Scientist: How does a small protein grip exposed strands that offer both backbone hydrogen bonds and greasy side chains? The target is the JmjC domain of Emericella nidulans JmjC domain-containing histone demethylation protein 1.

Target sequence: VSQSKLGRLIRRPKIVRDLDLQDAVWPEELKAVGNFPKVQFYCLMSVADCYTDFHIDFGGSSVYYHILKGKKTFFFIPPKDKHLKKYEEWCNSPAQDYTFLGDQTKECYRVDLSEGDTMLIPSGWIHAVWTPENSLVIGGNFLTRLNYGMQIKIAKIEK

Starting 64-residue minibinder: GITVEMIGLSSKESDEVYKKYKKLFKDLDKDDPDFEEKLIEKLLEGFEIFAGSKSEAIFRLEIN

In silico complex, binder last:
């Protein structure tokens, strides 16, 4: 049952393929001769009690995230301009290492994921991740034209 | 085949873990009708090996 689901995740779900700018800008002639972008995915393995502090994924890309084993707890802050400003200030603060950014924004959502869950993280969403159990996760990045403006904002922050 | 690149690892033993992990995928054939099932089996095998290491790892896999 879950094995066919992994196949769709490896080839990227249809909605991800339909929204990905890489497919949209890849010339049809190059696709015909096999010069597509290659199929890539990430395998993330984490030990229990790992914590990754608040960040935005590289270049403001969107991510799909599927739990094969274990559990993950996410803390999300939506990428409103006021929150992105606080994030940038927090990143530059000497107090960063002992400050939970979610306490400084009025919006911070907790999402608990377990085996079999799939989540899409849109461009620009600020998140921190706690790993309650040893975990195996399959994920991948994609870009969409719907997120183009956000990707520009994130590129400025990453400077 | 499958290309495996280590993106991040929180262990001092990263080269040894990377070498063991790469070997898991060496014989997979993307044109095999059982490819997806065999890939899942190898991912789970890697997770069992990793669970003994007390480290965090991120690998990028590319299907060629």
């Amino acid at each position: 049952v879950s094995q066919s689901k992994l196949g769709r995740l490896i080839r990227r779900p249809k909605i991800v393929r339909d929204l990905d700018l890489q497919d949209a800008v890849w010339p049809e002639e190059l696709k015909a001769v096999g010069n597509f972008p290659k199929v890539q995915f990430y395998c993330l393995m984490s030990v229990a009690d790992c914590y990754t502090d608040f960040h935005i994924d590289f270049g403001g890309s969107s991510v799909y995230y599927h739990i094969l084993k274990g559990k993950k707890t996410f803390f999300f802050i939506p990428p409103k301009d006021k929150h992105l400003k606080k994030y940038e200030e927090w990143c530059n603060s000497p107090a960063q290492d002992y400050t939970f950014l979610g306490d400084q924004t009025k919006e911070c959502y907790r999402v608990d994921l377990s085996e079999g869950d799939t989540m899409l993280i849109p461009s620009g969403w600020i998140h921190a991740v706690w790993t309650p159990e040893n975990s195996l996760v399959i994920g991948g990045n994609f870009l969409t034209r719907l997120n183009y403006g956000m990707q520009i904002k994130i590129a400025k922050i990453e400077k | 085949g499958i290309t495996v690149e280590m993106i991040g690892l929180s262990s001092k033993e990263s080269d040894e873990v990377y070498k063991k992990y790469k070997k898991l995928f060496k014989d997979l054939d993307k044109d095999d009708p059982d490819f997806e099932e065999k890939l899942i089996e190898k991912l789970l095998e890697g997770f069992e090996i990793f669970a003994g290491s007390k480290s965090e790892a991120i690998f990028r896999l590319e299907i060629n």

Colleague: The binder pairs its second strand with the target's backbone and lays its second helix across neighboring side chains. All structures and binding outcomes here are computer predictions, not measurements.

Scientist: What does F47M/A51R/A57K do to the binder?

Colleague: Predicted binding is reduced. Helix residue F47 originally lies against target M45, K69 and N134 through L136, while the two alanines sit in a loop. No reliable pose emerges, so either the lost ring or the added charges could be responsible.

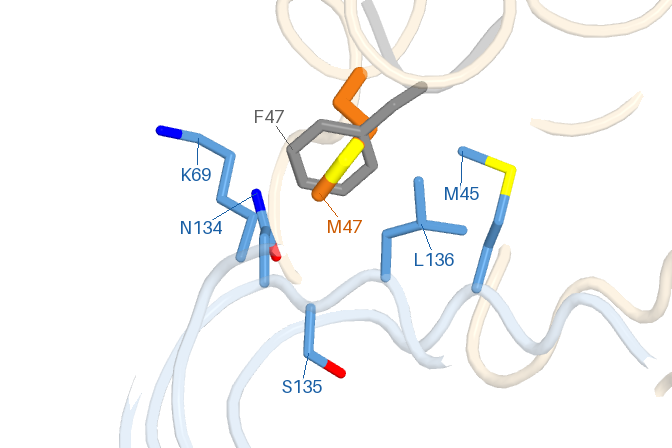
F47M near target M45, K69 and L136, with the old side chain gray, the new orange and target residues blue. Here and below, any dashes link polar atoms that lie close in one sampled model; some don't hold up in repeat predictions, and the text doesn't count them.

Scientist: And E36R/F47R/A57V?

Colleague: This candidate badly underperforms in silico, and its placement is uncertain. The mutations reverse a helix charge beside target G7, near R11, and replace F47's ring with a cation. Repulsion and lost packing are both plausible.

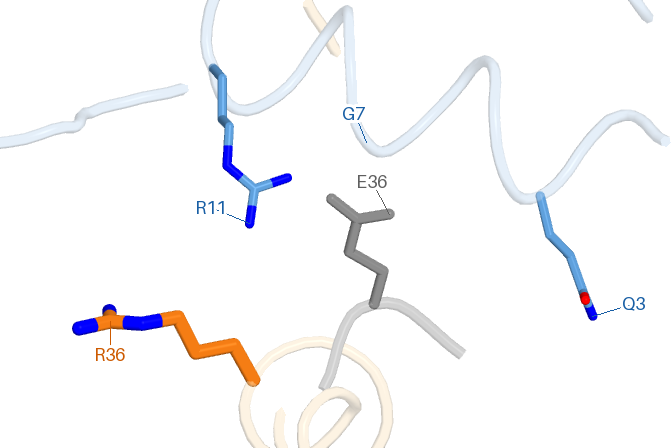
E36R, overlaid on the parent pose, with target Q3, G7 and R11.

Scientist: What about L39W/F47S?

Colleague: It is predicted to be very damaging, with no dependable pose. Tryptophan may crowd target I10 and F41, which L39 touches, and serine is probably too small to fill F47's place.

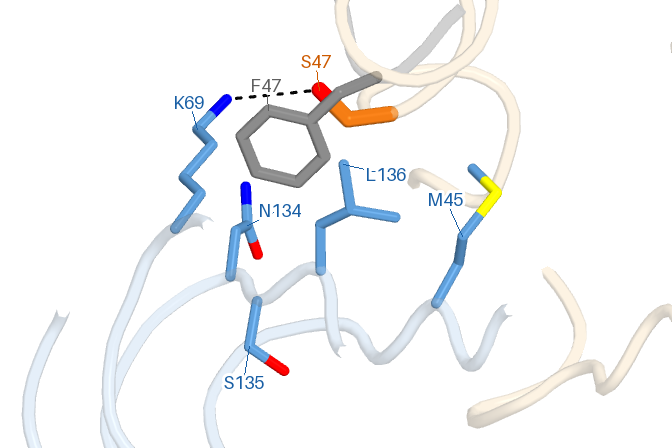
F47S with target M45, K69 and N134 through L136.

Scientist: How does F50L/E62L fare?

Colleague: Predicted binding falls sharply. In the parent sequence, F50 covers target M45 through V47, and strand residue E62 meets target K38 and Q40. Leucine may suit those polar neighbors poorly, but without a trustworthy pose neither mutation can be singled out.

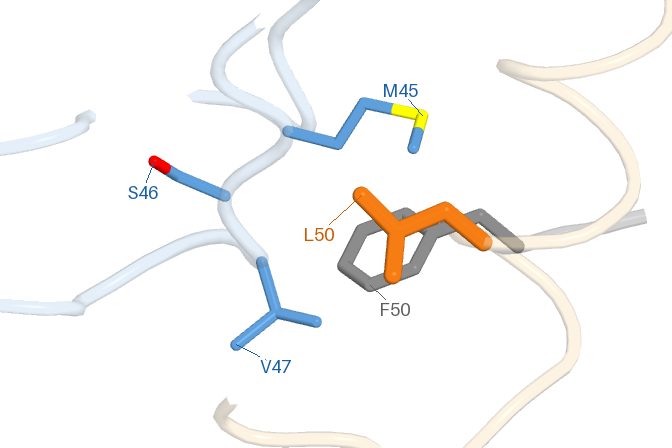
F50L, overlaid on the parent pose, with target M45, S46 and V47.

Scientist: And L44Y/F59Y/I63K?

Colleague: They are predicted to diminish binding greatly, leaving the docking unresolved. Binder L44 touches target K69, F59 touches target M45, and I63 touches target V39 and F41. Adding hydroxyls and a charge may disturb that nonpolar packing.

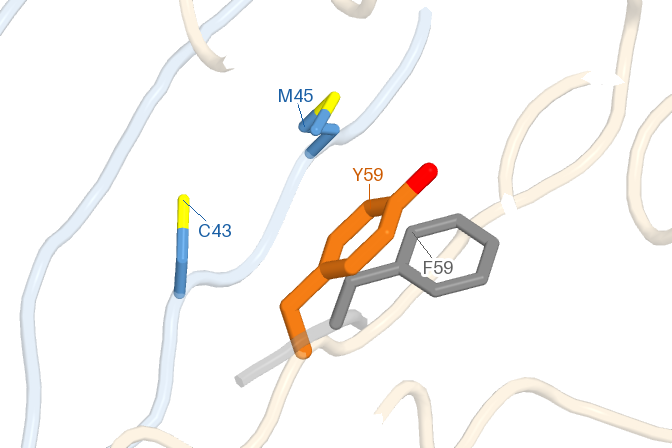
F59Y with target C43 and M45.

Scientist: What happens with S11T/I58Q/L61I?

Colleague: Predicted binding is improved, making this the parent sequence. Binder I58 rested on target L44, whereas Q58 hydrogen-bonds to target S46 and touches C50. The strand slides by two residues: position 61 pairs with target C43 instead of F41, and F59 with target M45 instead of C43. Glutamine's amide and isoleucine's preference for strands may favor this register. Loop position 11 makes no lasting target contact either way.

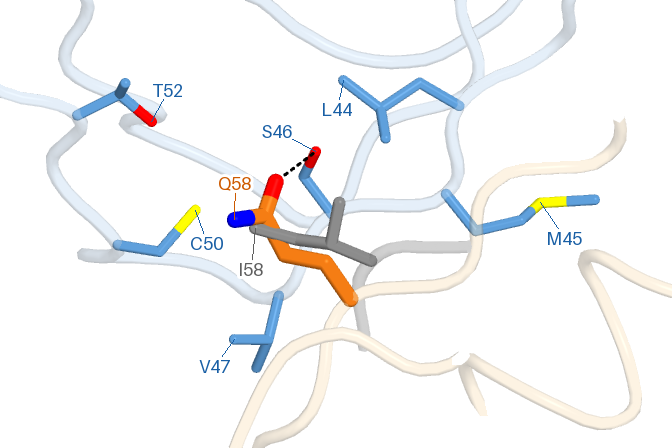
I58Q, with the old binder overlaid on the new pose, near target L44, S46 and C50.

Scientist: From there, what of E37N/L43R/F59H?

Colleague: The candidate is predicted to be highly damaging and has no credible pose. Binder E37 lacks a steady contact, but L43 sits on target C43 and L136, and F59 on target M45. Both hydrophobic sites seem awkward for polar replacements.

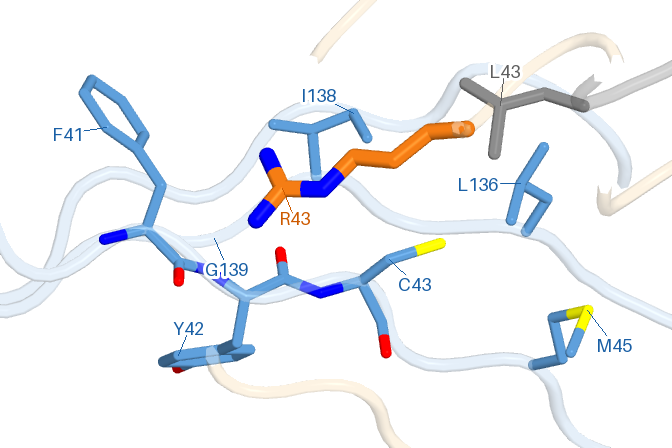
L43R with target C43, M45, L136 and I138.

Scientist: And I40L/F47W/I61D?

Colleague: Predicted binding drops steeply, and the pose is indeterminate. Leucine reshapes the helix contact with target L6 and I10, while tryptophan may overfill F47's site. Aspartate, a poor strand former, could weaken the pairing with target C43.

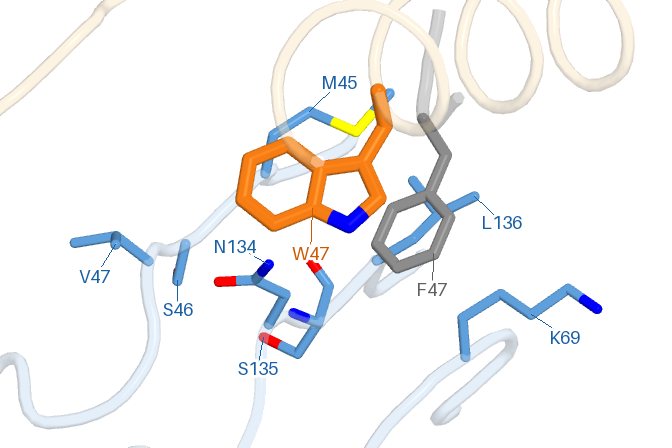
F47W, overlaid on the parent pose, with target M45, K69 and L136.

Scientist: How about F50L/A57M/E62T?

Colleague: It is predicted to boost binding and becomes the parent sequence. Binder A57 only grazed target V47, but M57 packs against it and pairs with its backbone, extending the strand contact. L50 keeps target M45 and V47, and its backbone hydrogen-bonds to N134. Strand-friendly T62 settles against target Q40, which E62 only brushed. F50L also appeared in an underperforming candidate, so its effect may depend on the register or accompanying mutations.

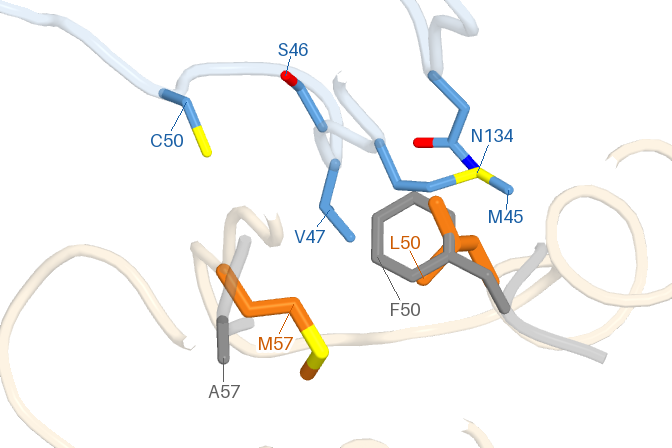
F50L and A57M with target M45, V47 and N134.

Scientist: What does I40M/I63P do?

Colleague: It underperforms heavily in silico. The pose moves, and M40 keeps target L6 but trades I10 for L68. P63 still touches target F41 but loses I63's backbone hydrogen bond to it, consistent with proline having no amide hydrogen.

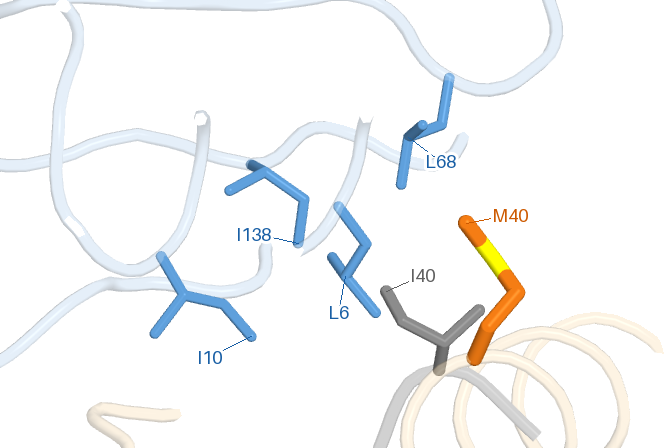
I40M with target L6, I10 and L68.

Scientist: And G46Q/S53P/I61L?

Colleague: Predicted binding is much reduced, with no clear pose. Glutamine adds bulk where binder G46 skims target M45, and proline constrains the loop touching target V47. Leucine at 61, though present in the starting design, may suit the current pairing with target C43 less well.

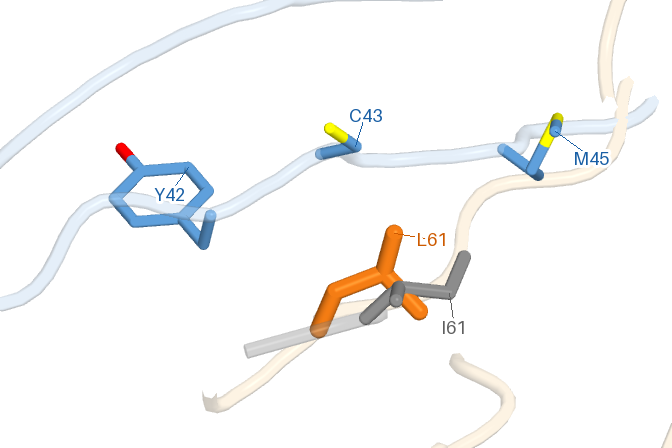
I61L, overlaid on the parent pose, with target Y42, C43 and M45.

Scientist: What about E37T/L50N/I61Q?

Colleague: These are predicted to be severely damaging, and no position is reliably assigned. Binder E37 now touches target Q3. Asparagine may cover target M45 and V47 poorly compared with L50, while glutamine removes branching from the strand opposite target C43.

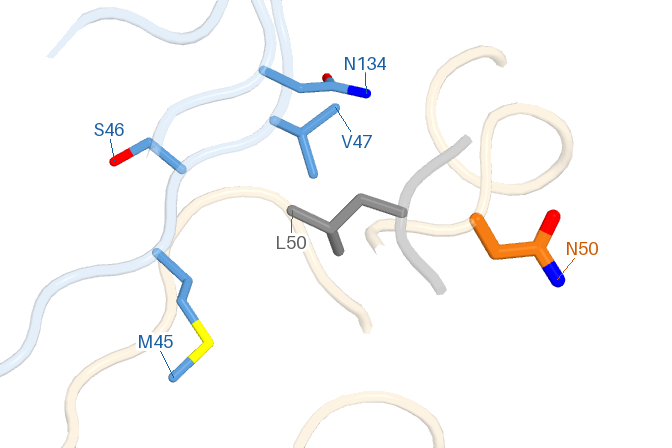
L50N with target M45, V47 and N134.

Scientist: And E37D/S53E/F59E?

Colleague: They are predicted to diminish binding drastically, again without a settled pose. Beyond shortening the side chain by target Q3, they add charges beside target V47 and M45, where shedding water would probably be costly.

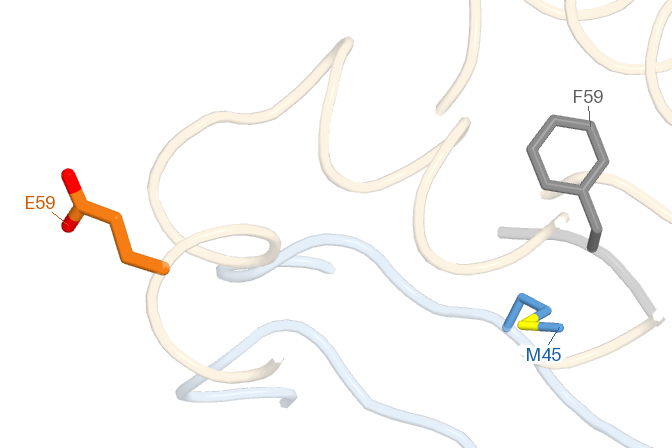
F59E, overlaid on the parent pose, with target M45.

Scientist: How does Y21M/F47G/M57L do?

Colleague: It substantially underperforms in silico. M21, in the first helix, preserves the contact with target M45, but G47 gives up target K69 and N134 through L136. L57 pairs with target M45 instead of V47, as in the starting register. Losing the ring may let the binder slip.

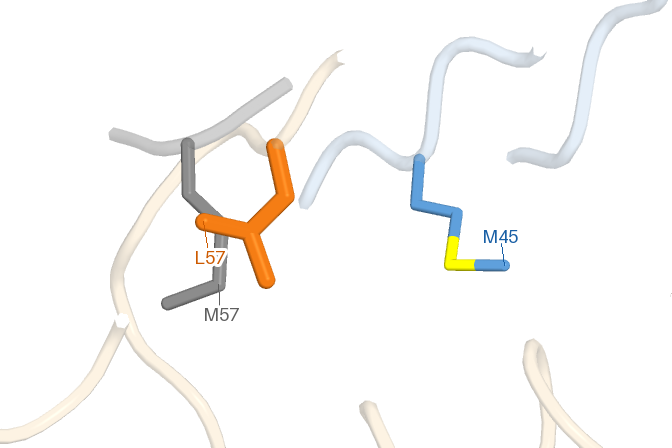
M57L, with the old binder overlaid on the new pose, beside target M45.

Scientist: And E37R/I40R?

Colleague: Predicted binding is greatly reduced. R37 loses target Q3, and R40 leaves target L6 and I10, only skimming H66 and L68 as the binder shifts. A charge probably fits that hydrophobic patch poorly.

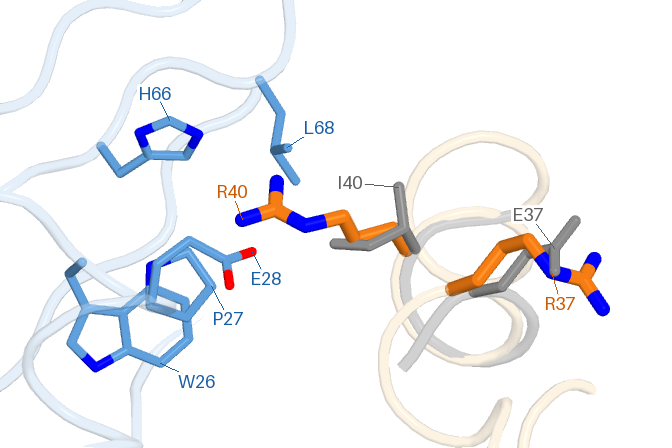
I40R and E37R, with the old binder overlaid on the new pose, near target E28, H66 and L68.

Scientist: What of E36D/Q58I/I63V?

Colleague: The combination is predicted to be strongly damaging. D36 retains E36's salt bridge to target R11 but no longer reaches I10. I58 loses the hydrogen bond to target S46, and V63 pairs with target V39 instead of F41. The return to the starting register suggests that Q58 helps hold the newer one.

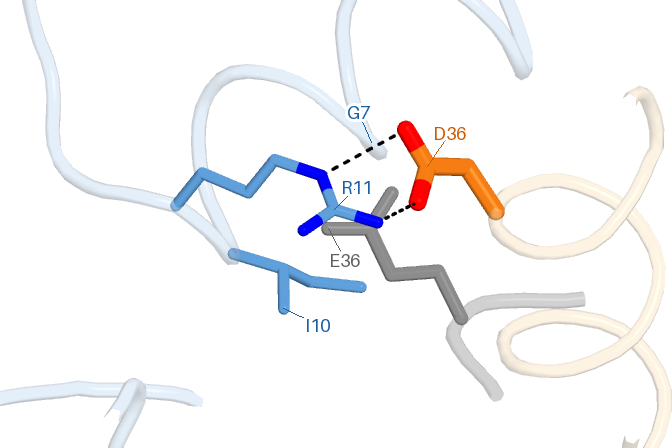
E36D with target G7, I10 and R11.

Scientist: And Y21S/L50H?

Colleague: Predicted binding declines markedly. S21 loses target M45, and H50 still touches M45 but gives up target V47 and the hydrogen bond to N134. The pose shifts, perhaps because this patch has less nonpolar cover.

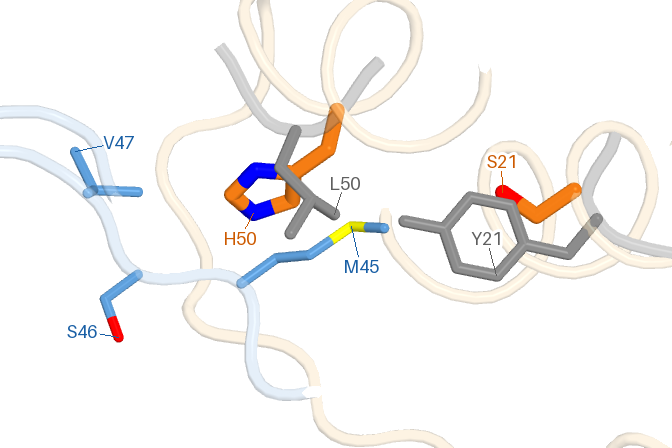
L50H and Y21S, with the old binder overlaid on the new pose, near target M45, S46 and V47.

Scientist: What about L43Y/E56P?

Colleague: It is predicted to be advantageous and is carried forward. Y43 keeps leucine's contacts with target C43, M45 and L136 and adds I138, suggesting that the ring fills more of the hydrophobic surface. P56 touches target D49 and C50 as E56 did, but may stiffen the loop and relieve repulsion from D49. Their separate contributions are unknown.

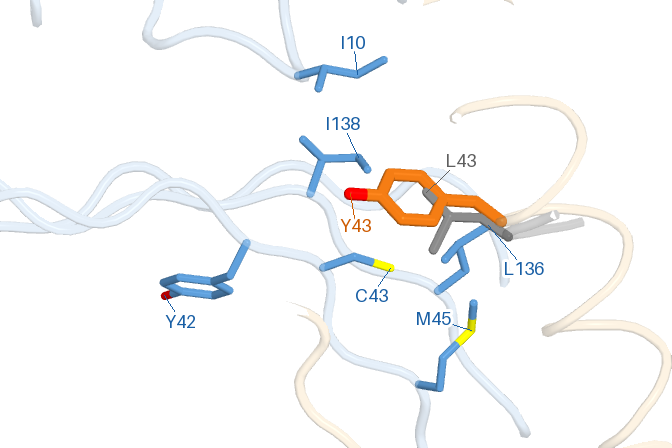
L43Y with target C43, M45, L136 and I138.

Scientist: Which design is best overall?

Colleague: That one, which far outperforms the starting design in silico and has a confidently modelled interface. It carries S11T/L43Y/F50L/E56P/A57M/I58Q/L61I/E62T.

Final sequence: GITVEMIGLSTKESDEVYKKYKKLFKDLDKDDPDFEEKLIEKYLEGFEILAGSKSPMQFRITIN

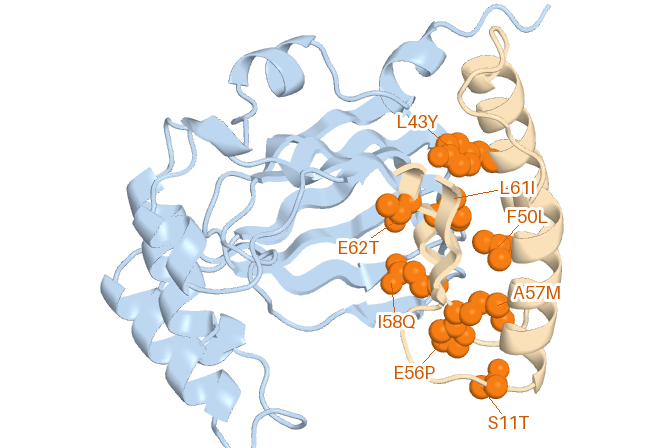
The final complex, with the target pale blue, the binder pale orange and the mutated side chains as orange spheres.

Scientist: So what does this target want from a binder?

Colleague: The predictions favor backbone pairing of binder M57, F59, I61 and I63 with target V47, M45, C43 and F41, with a polar Q58 reaching target S46. They also favor aromatic Y43 and F47 around target L136, nonpolar cover from Y21 and L50 on target M45, branched I40 on target I10, and acidic E36 beside target R11. Proline fits at loop position 56.

They disfavor charged or small polar residues at the hydrophobic contacts, replacing F47, and proline in the paired strand. Since every candidate combines mutations, these preferences are inferences about the pattern rather than proof for any single position.